Designing an antibody Fv against a DUF123 domain-containing protein

The target is a DUF123 domain-containing protein from Alphaproteobacteria: MARPQFHSCADEIPALGGAYLLLLRLQRSLRPDLKAFANLRLMPGWYVYCGSAYGPGGMRARLKRHLAPQKAPRWHVDHLSLAASTRIAVPVPGGSECTLFAALSSAPDFSIPAPGFGSSDCRRCASHLLLFRTVS

The starting Fv, numbered sequentially along each chain: VH: QVKLVESGGGVVQPGRSLRLSCEASGFTISDHQMHWVRQAPGKGLEWVAVIRYNSGKKYYADSVKGRFTISRDNSKNTVFMQMDSLRAEDTAVYYCHRLDFEEEDDGSYWGQGTLVTVSS VL: DIQMTQSPSTLSASVGDRVTITCRASQFIADELAWYQQKPGKAPKLLIYKASTLESGVPSRFSGSGSETHFTLTISSLQPDDVATYYCQEYFLTKTTFGQGTKVEIK

Structure prediction before any mutation:
């Protein structure tokens, strides 16, 4: 992977097709209002969401939406990004969200807190959401 | 087949109340965001209210906040709007509207509308 | 709240003409915009969603484009059946907003 660029604002993100990481800090536990995850509680911590944007407006449009502080929640991850105290986007031009997920999930630093989360657009990944494991 | 049928419209004097109903078939209303949208005679579409799925959180246009109440009865698969303290400017056709542009549901569905006329 | 400014208010064109209707949002709405056709006495009919996705059963002469704040609906060759009022709708916020409408007429 090329040098990652971290963005808290989407204006400088290229409007190219690609994948991305969305880094989300939860300071309080969250029970997302999702039918598919009625019993889910996400504990405070840093989360990484793997996604892609190959449609109109590319990564810039998608990431501008994810970084927006107000929006109608449409995707699973919207419930997290609306509750997050910090939102950081990492664009990966020309990339694949499943490749990013596979790479990160193979590292011992990450766990899968919610199998099936955010993977309704993908048939190959167990999840698109990772929790960064804290080391005490 | 998704179907929405509104009822409860009529002619009323200012300051009175009406209750609108929207009976849904072909889907479970608690799984979807359900809206009311109105259209005054010869005018454009104006969003009025929404009730969200699961949590049942409710949002209103400023023009009706405090006077109108959206609700639902899941056992009857029906959405309601209680309209209190009606004004002449509330005269409109009221549409029940299901708006789904979420992960696995794409669609926008409308009932036939029910006319509310507020006049002295 | 978001304001949707639609232009023109009224459009008169000949059968076969290319017709373009624009909608501008007062803030970023991504691609979360729908276009509707409404004929007198009828409920609105969905034409396009996600700015550019054509609804099933809608004629291919209809197309949509744009993102962020500027959006267009195009009818490539106007037909008599297309005489109607057209509305855009943003669904970026939970409090959805409609444009004021564009009435399309045949000369």
């Amino acid at each position: 992977m090329a040098r990652p660029q971290f963005h808290s604002c989407a204006d400088e993100i290229p409007a190219l097709g690609g994948a991305y990481l969305l880094l989300l800090r939860l300071q309080r536990s969250l029970r997302p209002d999702l039918k598919a995850f009625a019993n889910l509680r996400l504990m405070p911590g840093w989360y990484v969401y793997c996604g892609s944007a190959y449609g109109p407006g590319g990564m810039r449009a998608r990431l501008k939406r994810h970084l927006a502080p107000q929006k109608a929640p449409r995707w699973h991850v919207d419930h997290l990004s609306l509750a997050a105290s910090t939102r950081i986007a990492v664009p990966v031009p020309g990339g694949s969200e499943c490749t990013l997920f596979a790479a990160l999930s193979s590292a011992p630093d990450f766990s899968i807190p919610a199998p099936g989360f955010g993977s309704s657009d993908c048939r190959r990944c167990a999840s698109h959401l990772l929790l960064f494991r804290t080391v005490s | 087949q998704v179907k929405l049928v509104e009822s409860g419209g009529g002619v009323v004097q200012p300051g009175r109340s009406l209750r609108l109903s929207c009976e849904a078939s072909g889907f479970t209303i608690s799984d979807h965001q359900m809206h009311w949208v109105r259209q005054a005679p010869g005018k454009g579409l104006e969003w009025v209210a929404v009730i969200r799925y699961n949590s049942g959180k409710k949002y209103y246009a400023d023009s009706v906040k405090g006077r109108f109440t959206i609700s639902r009865d899941n056992s009857k698969n029906t959405v309601f709007m209680q309209m209190d303290s009606l004004r002449a400017e509330d005269t409109a056709v009221y549409y029940c509207h299901r708006l789904d542009f979420e992960e696995e549901d794409d669609g926008s569905y409308w009932g036939q509308g029910t006319l509310v006329t507020v006049s002295s | 709240d978001i304001q949707m400014t639609q232009s023109p208010s009224t459009l008169s064109a000949s059968v076969g003409d290319r017709v373009t209707i624009t909608c501008r949002a007062s803030q970023f709405i991504a691609d979360e915009l729908a276009w509707y056709q409404q004929k007198p006495g009828k409920a609105p009919k969905l034409l396009i969603y996600k700015a550019s996705t054509l609804e099933s059963g809608v004629p291919s002469r209809f197309s949509g484009s744009g993102s962020e704040t500027h959006f267009t609906l195009t009818i490539s060759s106007l037909q008599p059946d297309d005489v109607a009022t057209y509305y855009c709708q943003e669904y970026f916020l939970t409090k959805t907003t409609f444009g004021q409408g564009t009435k399309v007429e045949i000369k």

All structures and outcomes here come from computational prediction, and none has been tested by experiment.

Q: With the starting design as our reference, what does heavy S55G in CDR-H2 do?

A: It is predicted to weaken binding. The serine hydrogen bonds to target D33, and with glycine the complex cannot be placed reliably. Losing the hydroxyl probably matters, and glycine may also loosen the loop.

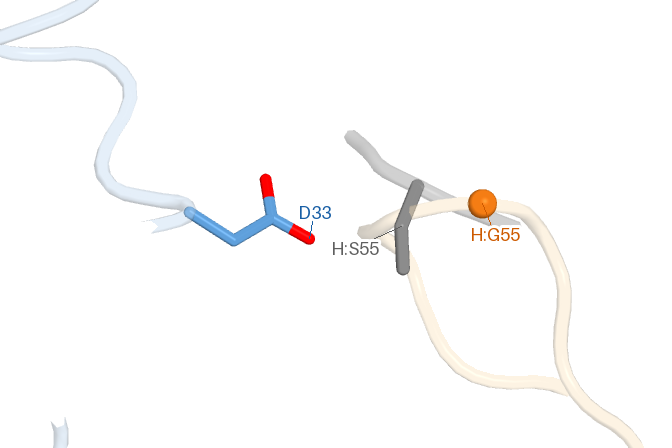
Heavy S55G beside target D33, with the old side chain in gray, the new residue in orange and the target in blue. The close-ups each come from a single predicted structure, whose polar contacts are dashed; some don't hold up in repeat predictions, and the text doesn't count them.

Q: What happens with heavy E103L, which puts a hydrophobic side chain into CDR-H3?

A: This variant is expected to be a much weaker binder. The glutamate rests against target W75 and H76, hydrogen bonding to the H76 backbone and to target S120. Leucine's side chain can accept no hydrogen bonds, which may be why no dependable binding arrangement emerges.

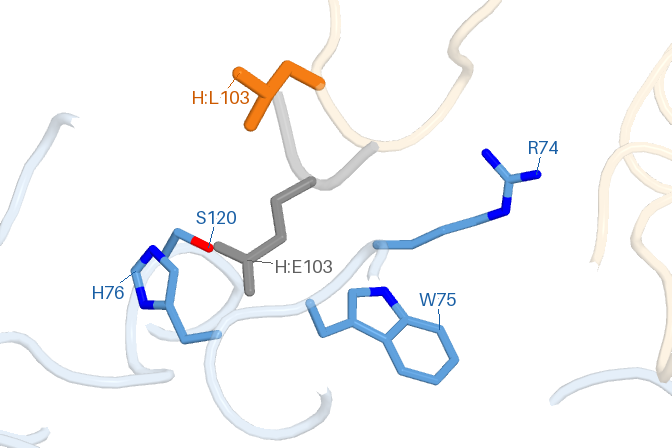
Heavy E103L, overlaid on the reference pose, with target R74, W75, H76 and S120.

Q: Light E32Q, in CDR-L1, turns an acid into its amide. How does it fare?

A: It is predicted to bind far more weakly. Light E32 lies against target R65 and forms salt bridges with target R65 and R74, whereas the variant's placement is uncertain. Glutamine has nearly the same size and shape, so the negative charge is the likely missing ingredient.

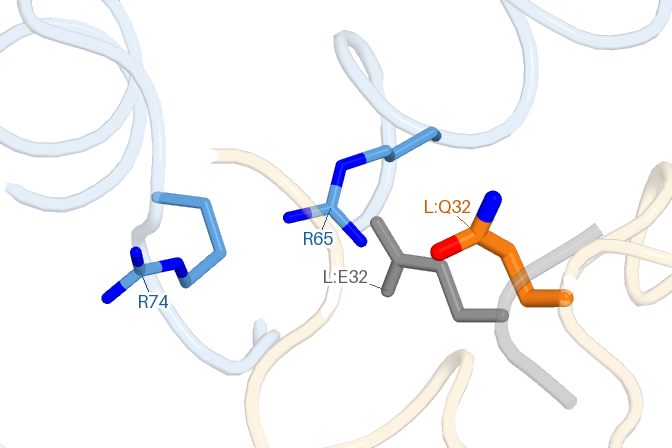
Light E32Q with target R65 and R74.

Q: What about light F92Q, in CDR-L3?

A: The change is predicted to weaken binding greatly. The phenylalanine sits against target R65 and K71, and its backbone hydrogen bonds to that of target A72. With glutamine, the Fv finds no clear position. Arginine and lysine have long hydrocarbon stems, which plausibly suit a flat nonpolar ring better than an amide.

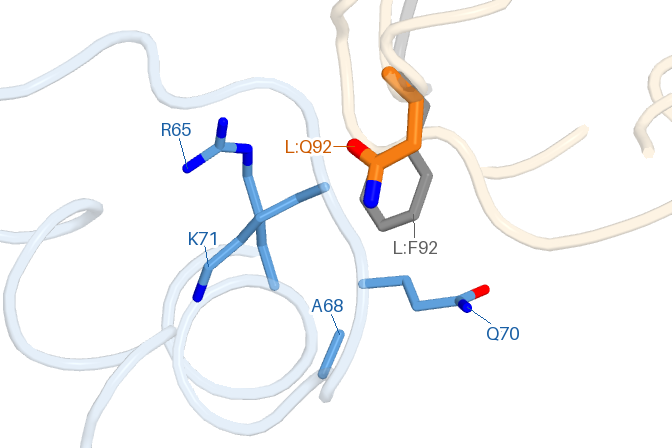
Light F92Q among target R65, A68, Q70 and K71.

Q: And a larger aromatic at the same place, light F92W?

A: This too is expected to be a much weaker binder. The modelled complex is too uncertain to show whether the contacts with target R65, K71 and A72 survive. Aromatic character alone appears insufficient: the bulkier indole may fit poorly where the two backbones come close.

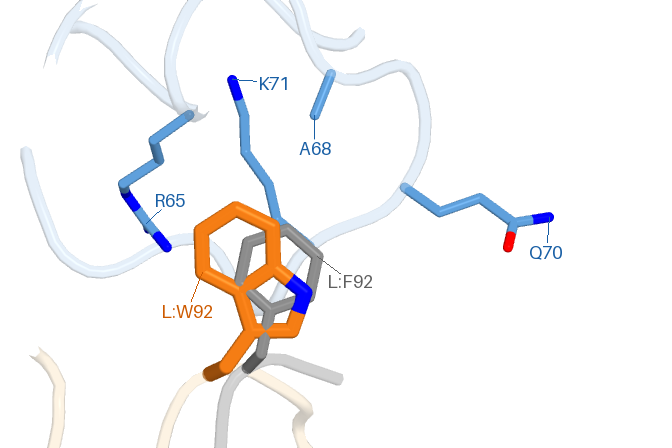
Light F92W among target R65, A68, Q70 and K71.

Q: Back in CDR-L1, what follows from light E32Y?

A: Much weaker binding is predicted. The glutamate's salt bridges to target R65 and R74 give way to a complex with no trustworthy geometry. Tyrosine can stack with arginine in other settings, but like glutamine it is neutral, and both results suggest that this position needs an acid.

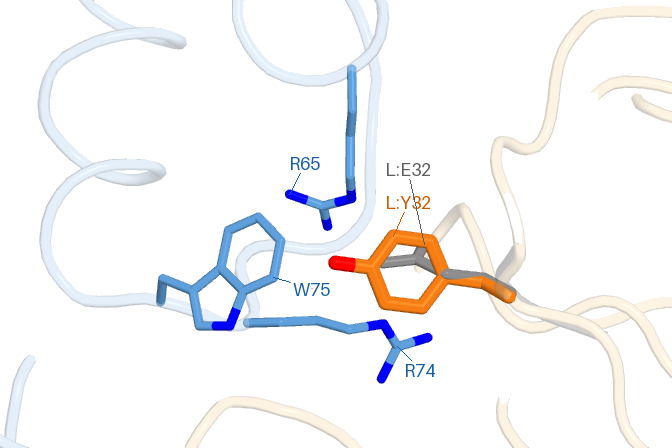
Light E32Y, overlaid on the reference pose, with target R65, R74 and W75.

Q: How does light Y91N, in CDR-L3, compare with the reference?

A: It is predicted to bind more weakly. The tyrosine only grazes target A72 and R74, and the asparagine variant has no well-defined placement. Such light contact does not explain the loss, though the ring might help support the surrounding loops.

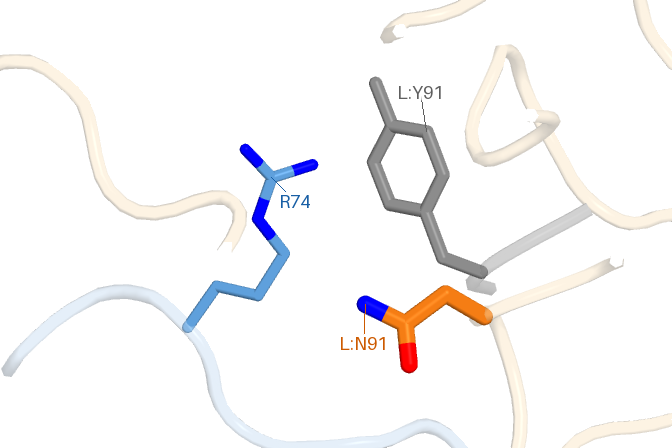
Light Y91N near target R74.

Q: Heavy R52T takes a positive charge out of CDR-H2. What is the effect?

A: Predicted binding is about the same, and the reference keeps its arginine. That side chain leans on target P73, while threonine makes no consistent contact with the target. This bit of packing seems to contribute little.

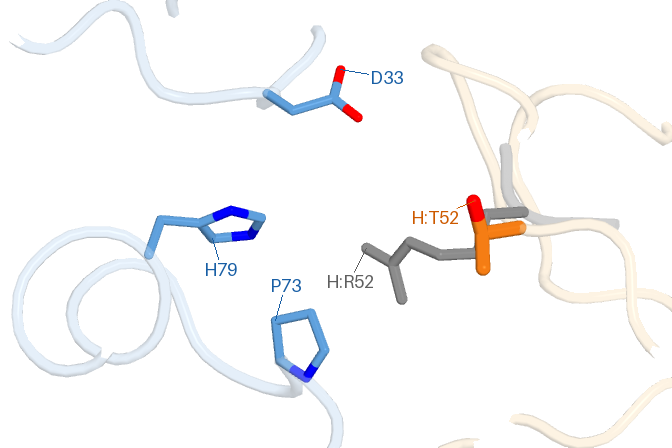
Heavy R52T with target D33, P73 and H79.

Q: Suppose CDR-H3 receives a ring, through heavy E103Y. What then?

A: The variant is expected to be a far weaker binder. Glutamate contacts target W75, H76 and S120, but the tyrosine variant cannot be docked with any certainty. Together with the leucine result, this suggests that the carboxylate's charge and hydrogen bonds count for more here than added packing surface.

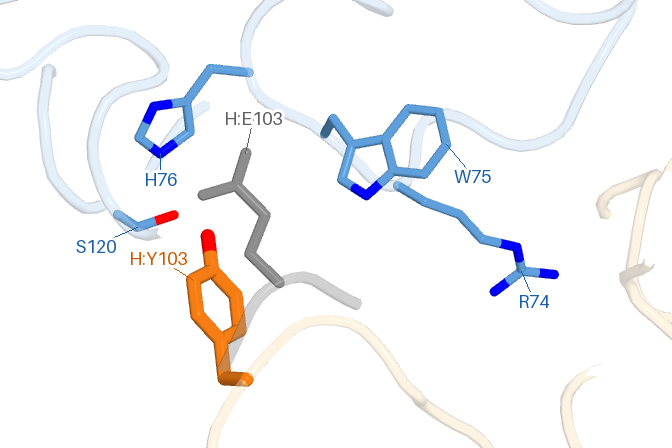
Heavy E103Y, overlaid on the reference pose, with target R74, W75, H76 and S120.

Q: What does heavy N54F do in CDR-H2?

A: It is predicted to leave binding essentially unchanged, so the asparagine stays. Asparagine lies against target D33 and K35, while phenylalanine keeps K35 and meets target A38 instead. One contact apparently replaces another of similar worth.

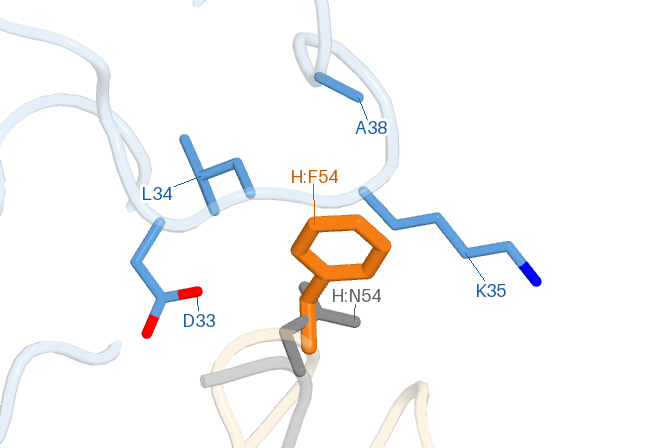
Heavy N54F beside target D33, L34, K35 and A38.

Q: Heavy L99E places another acid in CDR-H3. How does that turn out?

A: It is predicted to strengthen binding, and this variant becomes the reference. Leucine has no lasting contact with the target, whereas glutamate forms a salt bridge with target R74. Nearby, heavy E103 gains a hydrogen bond between its backbone and that of target R74, and heavy E104 now touches and hydrogen bonds to target H76. Light E32 loses its own salt bridge to target R74. The arginine thus changes partners, and the benefit may come from CDR-H3 engaging more fully.

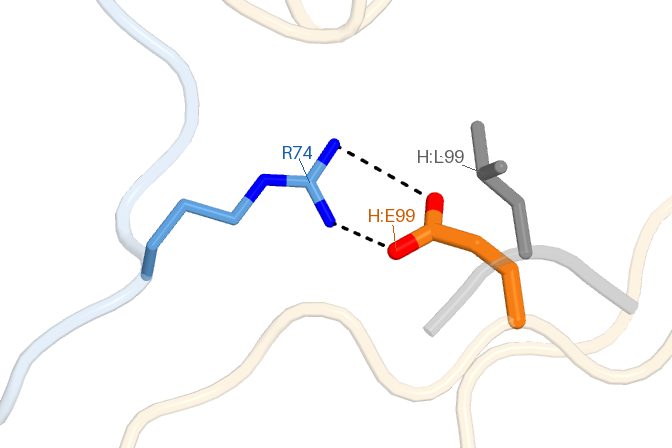
Heavy L99E with target R74.

Q: With heavy E99 in place, what comes of light D31F in CDR-L1?

A: The variant is predicted to bind more tightly and takes over as the reference. Aspartate only brushes target R62, but phenylalanine settles against target P56, R62 and W75, and light A51 also comes to rest on P56. A proline, a tryptophan and an arginine stem offer nonpolar surface that the ring probably covers well. A nearby positive charge does not always call for an acid.

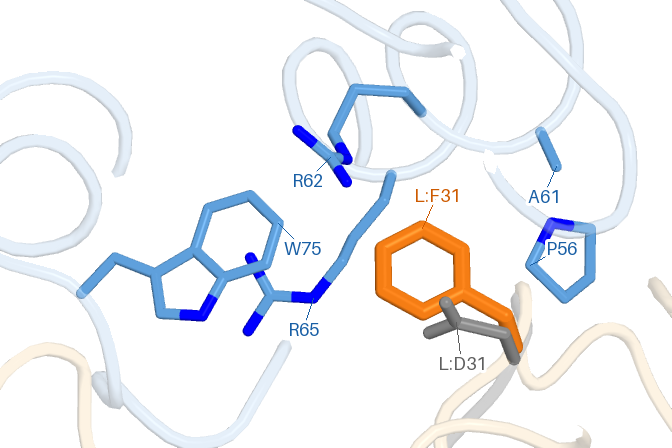
Light D31F among target P56, A61, R62, R65 and W75.

Q: What should we expect from heavy Y53A, in CDR-H2?

A: It is predicted to weaken binding sharply. The tyrosine makes only glancing contact with target D33, L34, P73 and H79, yet with alanine the complex has no settled arrangement. Those contacts hardly account for so large an effect. The ring may fill space between them or hold the loop in shape.

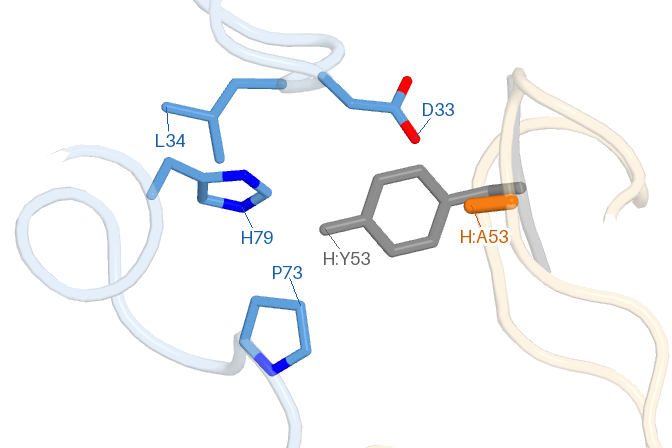
Heavy Y53A, overlaid on the reference pose, with target D33, L34, P73 and H79.

Q: Heavy Q33N shortens a CDR-H1 side chain by one carbon. Where does that leave us?

A: With what is expected to be a much weaker binder. Glutamine scarcely reaches target R74, and the asparagine variant yields no reliable structure of the complex, so the contacts leave the result unexplained. One possibility is that the shorter side chain leaves a gap among the loops.

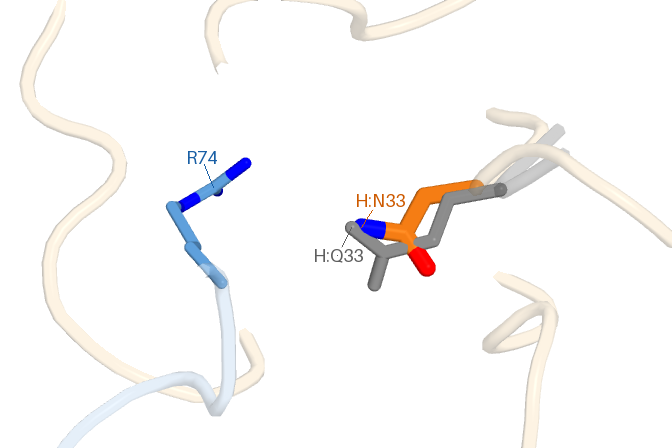
Heavy Q33N, overlaid on the reference pose, with target R74.

Q: Light F28I exchanges one hydrophobic residue for another in CDR-L1. How does it compare?

A: It is predicted to bind much more weakly. The phenylalanine lies across target A61, K64 and R65 on a helix, and with isoleucine the Fv's position becomes doubtful. A broad ring presumably spans this surface in a way that a shorter, branched side chain cannot.

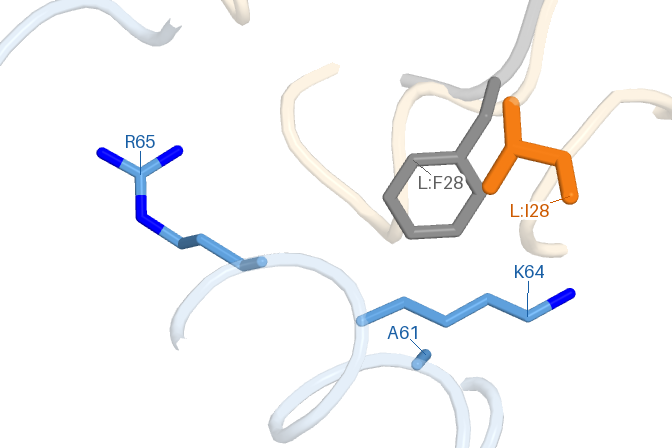
Light F28I with target A61, K64 and R65.

Q: What does light E32D, a shorter acid in CDR-L1, bring?

A: This variant is expected to be a stronger binder, and the change joins heavy L99E and light D31F in the reference. Both acids lie against target R65 and form a salt bridge with it, so the contacts do not reveal the reason. Aspartate keeps the charge that glutamine and tyrosine lack, and it may hold the same pairing with less flexibility to give up.

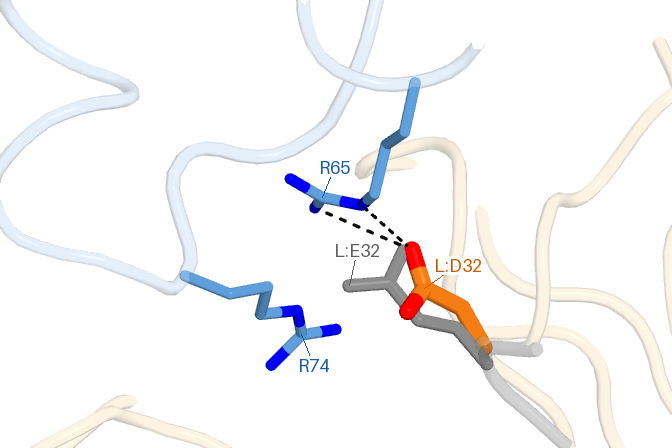
Light E32D with target R65 and R74.

Q: How does CDR-H1 respond to heavy Q33Y?

A: The change is predicted to strengthen binding and is kept. Where glutamine just skims target R74, tyrosine hydrogen bonds to the backbone of target P73. Heavy R52 gains a salt bridge with target D33, and heavy Y53 gains hydrogen bonds to target H79 and the P73 backbone. In exchange, packing is lost between heavy D31 and target K35, heavy R52 and target P73, and heavy E102 and target R74. Read alongside the asparagine result, this suggests that reach matters here, with the longer tyrosine helping to organize a polar network.

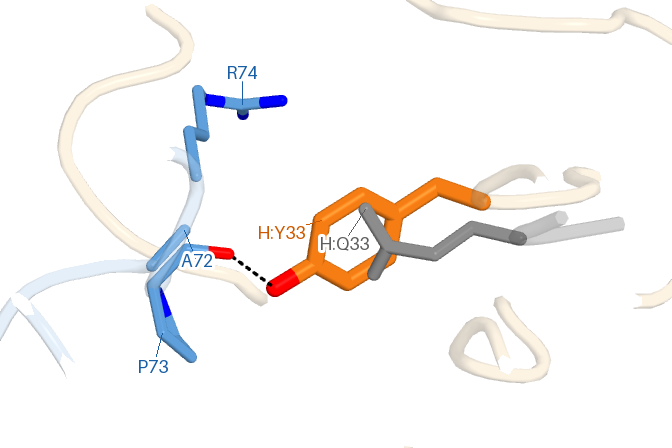
Heavy Q33Y with target A72, P73 and R74.

The best design combines heavy Q33Y/L99E with light D31F/E32D, and it is predicted to bind far more tightly than the starting Fv, with a confidently modelled interface.

Its sequence is: VH: QVKLVESGGGVVQPGRSLRLSCEASGFTISDHYMHWVRQAPGKGLEWVAVIRYNSGKKYYADSVKGRFTISRDNSKNTVFMQMDSLRAEDTAVYYCHREDFEEEDDGSYWGQGTLVTVSS VL: DIQMTQSPSTLSASVGDRVTITCRASQFIAFDLAWYQQKPGKAPKLLIYKASTLESGVPSRFSGSGSETHFTLTISSLQPDDVATYYCQEYFLTKTTFGQGTKVEIK

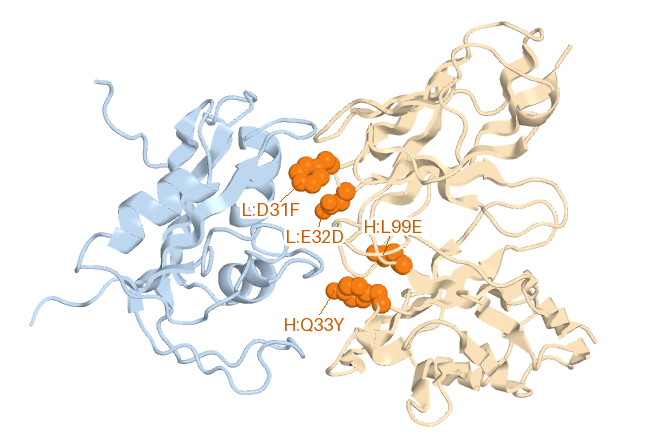
The whole final complex, with the target in pale blue, the binder in pale orange and the side chains that differ from the start as orange spheres.

What, then, does this target want from a binder? The predictions favor acids placed to meet its basic side chains: light D32 with target R65, heavy E99 with target R74, heavy D31 with target K35, and light E68, in the framework, with target R60 and K64. No variant probes the last two positions. They also favor phenylalanine at light positions 28, 31 and 92, covering the target helix from A61 to R65 and the neighboring loops. On the heavy chain, they favor tyrosines at 33 and 53, which hydrogen bond to the backbone of target P73, and serine at 55, which does so with target D33.

The predictions argue against a neutral residue at light 32, a branched side chain at light 28, and a polar or bulkier one at light 92. They also discourage shrinking heavy 33, 53 or 55, or light 91, even where the initial contacts look minor. Heavy E103 is best left alone: it has no clear contact in the final model, but replacing it with leucine or tyrosine in the starting design is predicted to weaken binding greatly. Heavy 52 and 54 each tolerate the one change tried, although both engage target D33 in the final design and may be less forgiving there.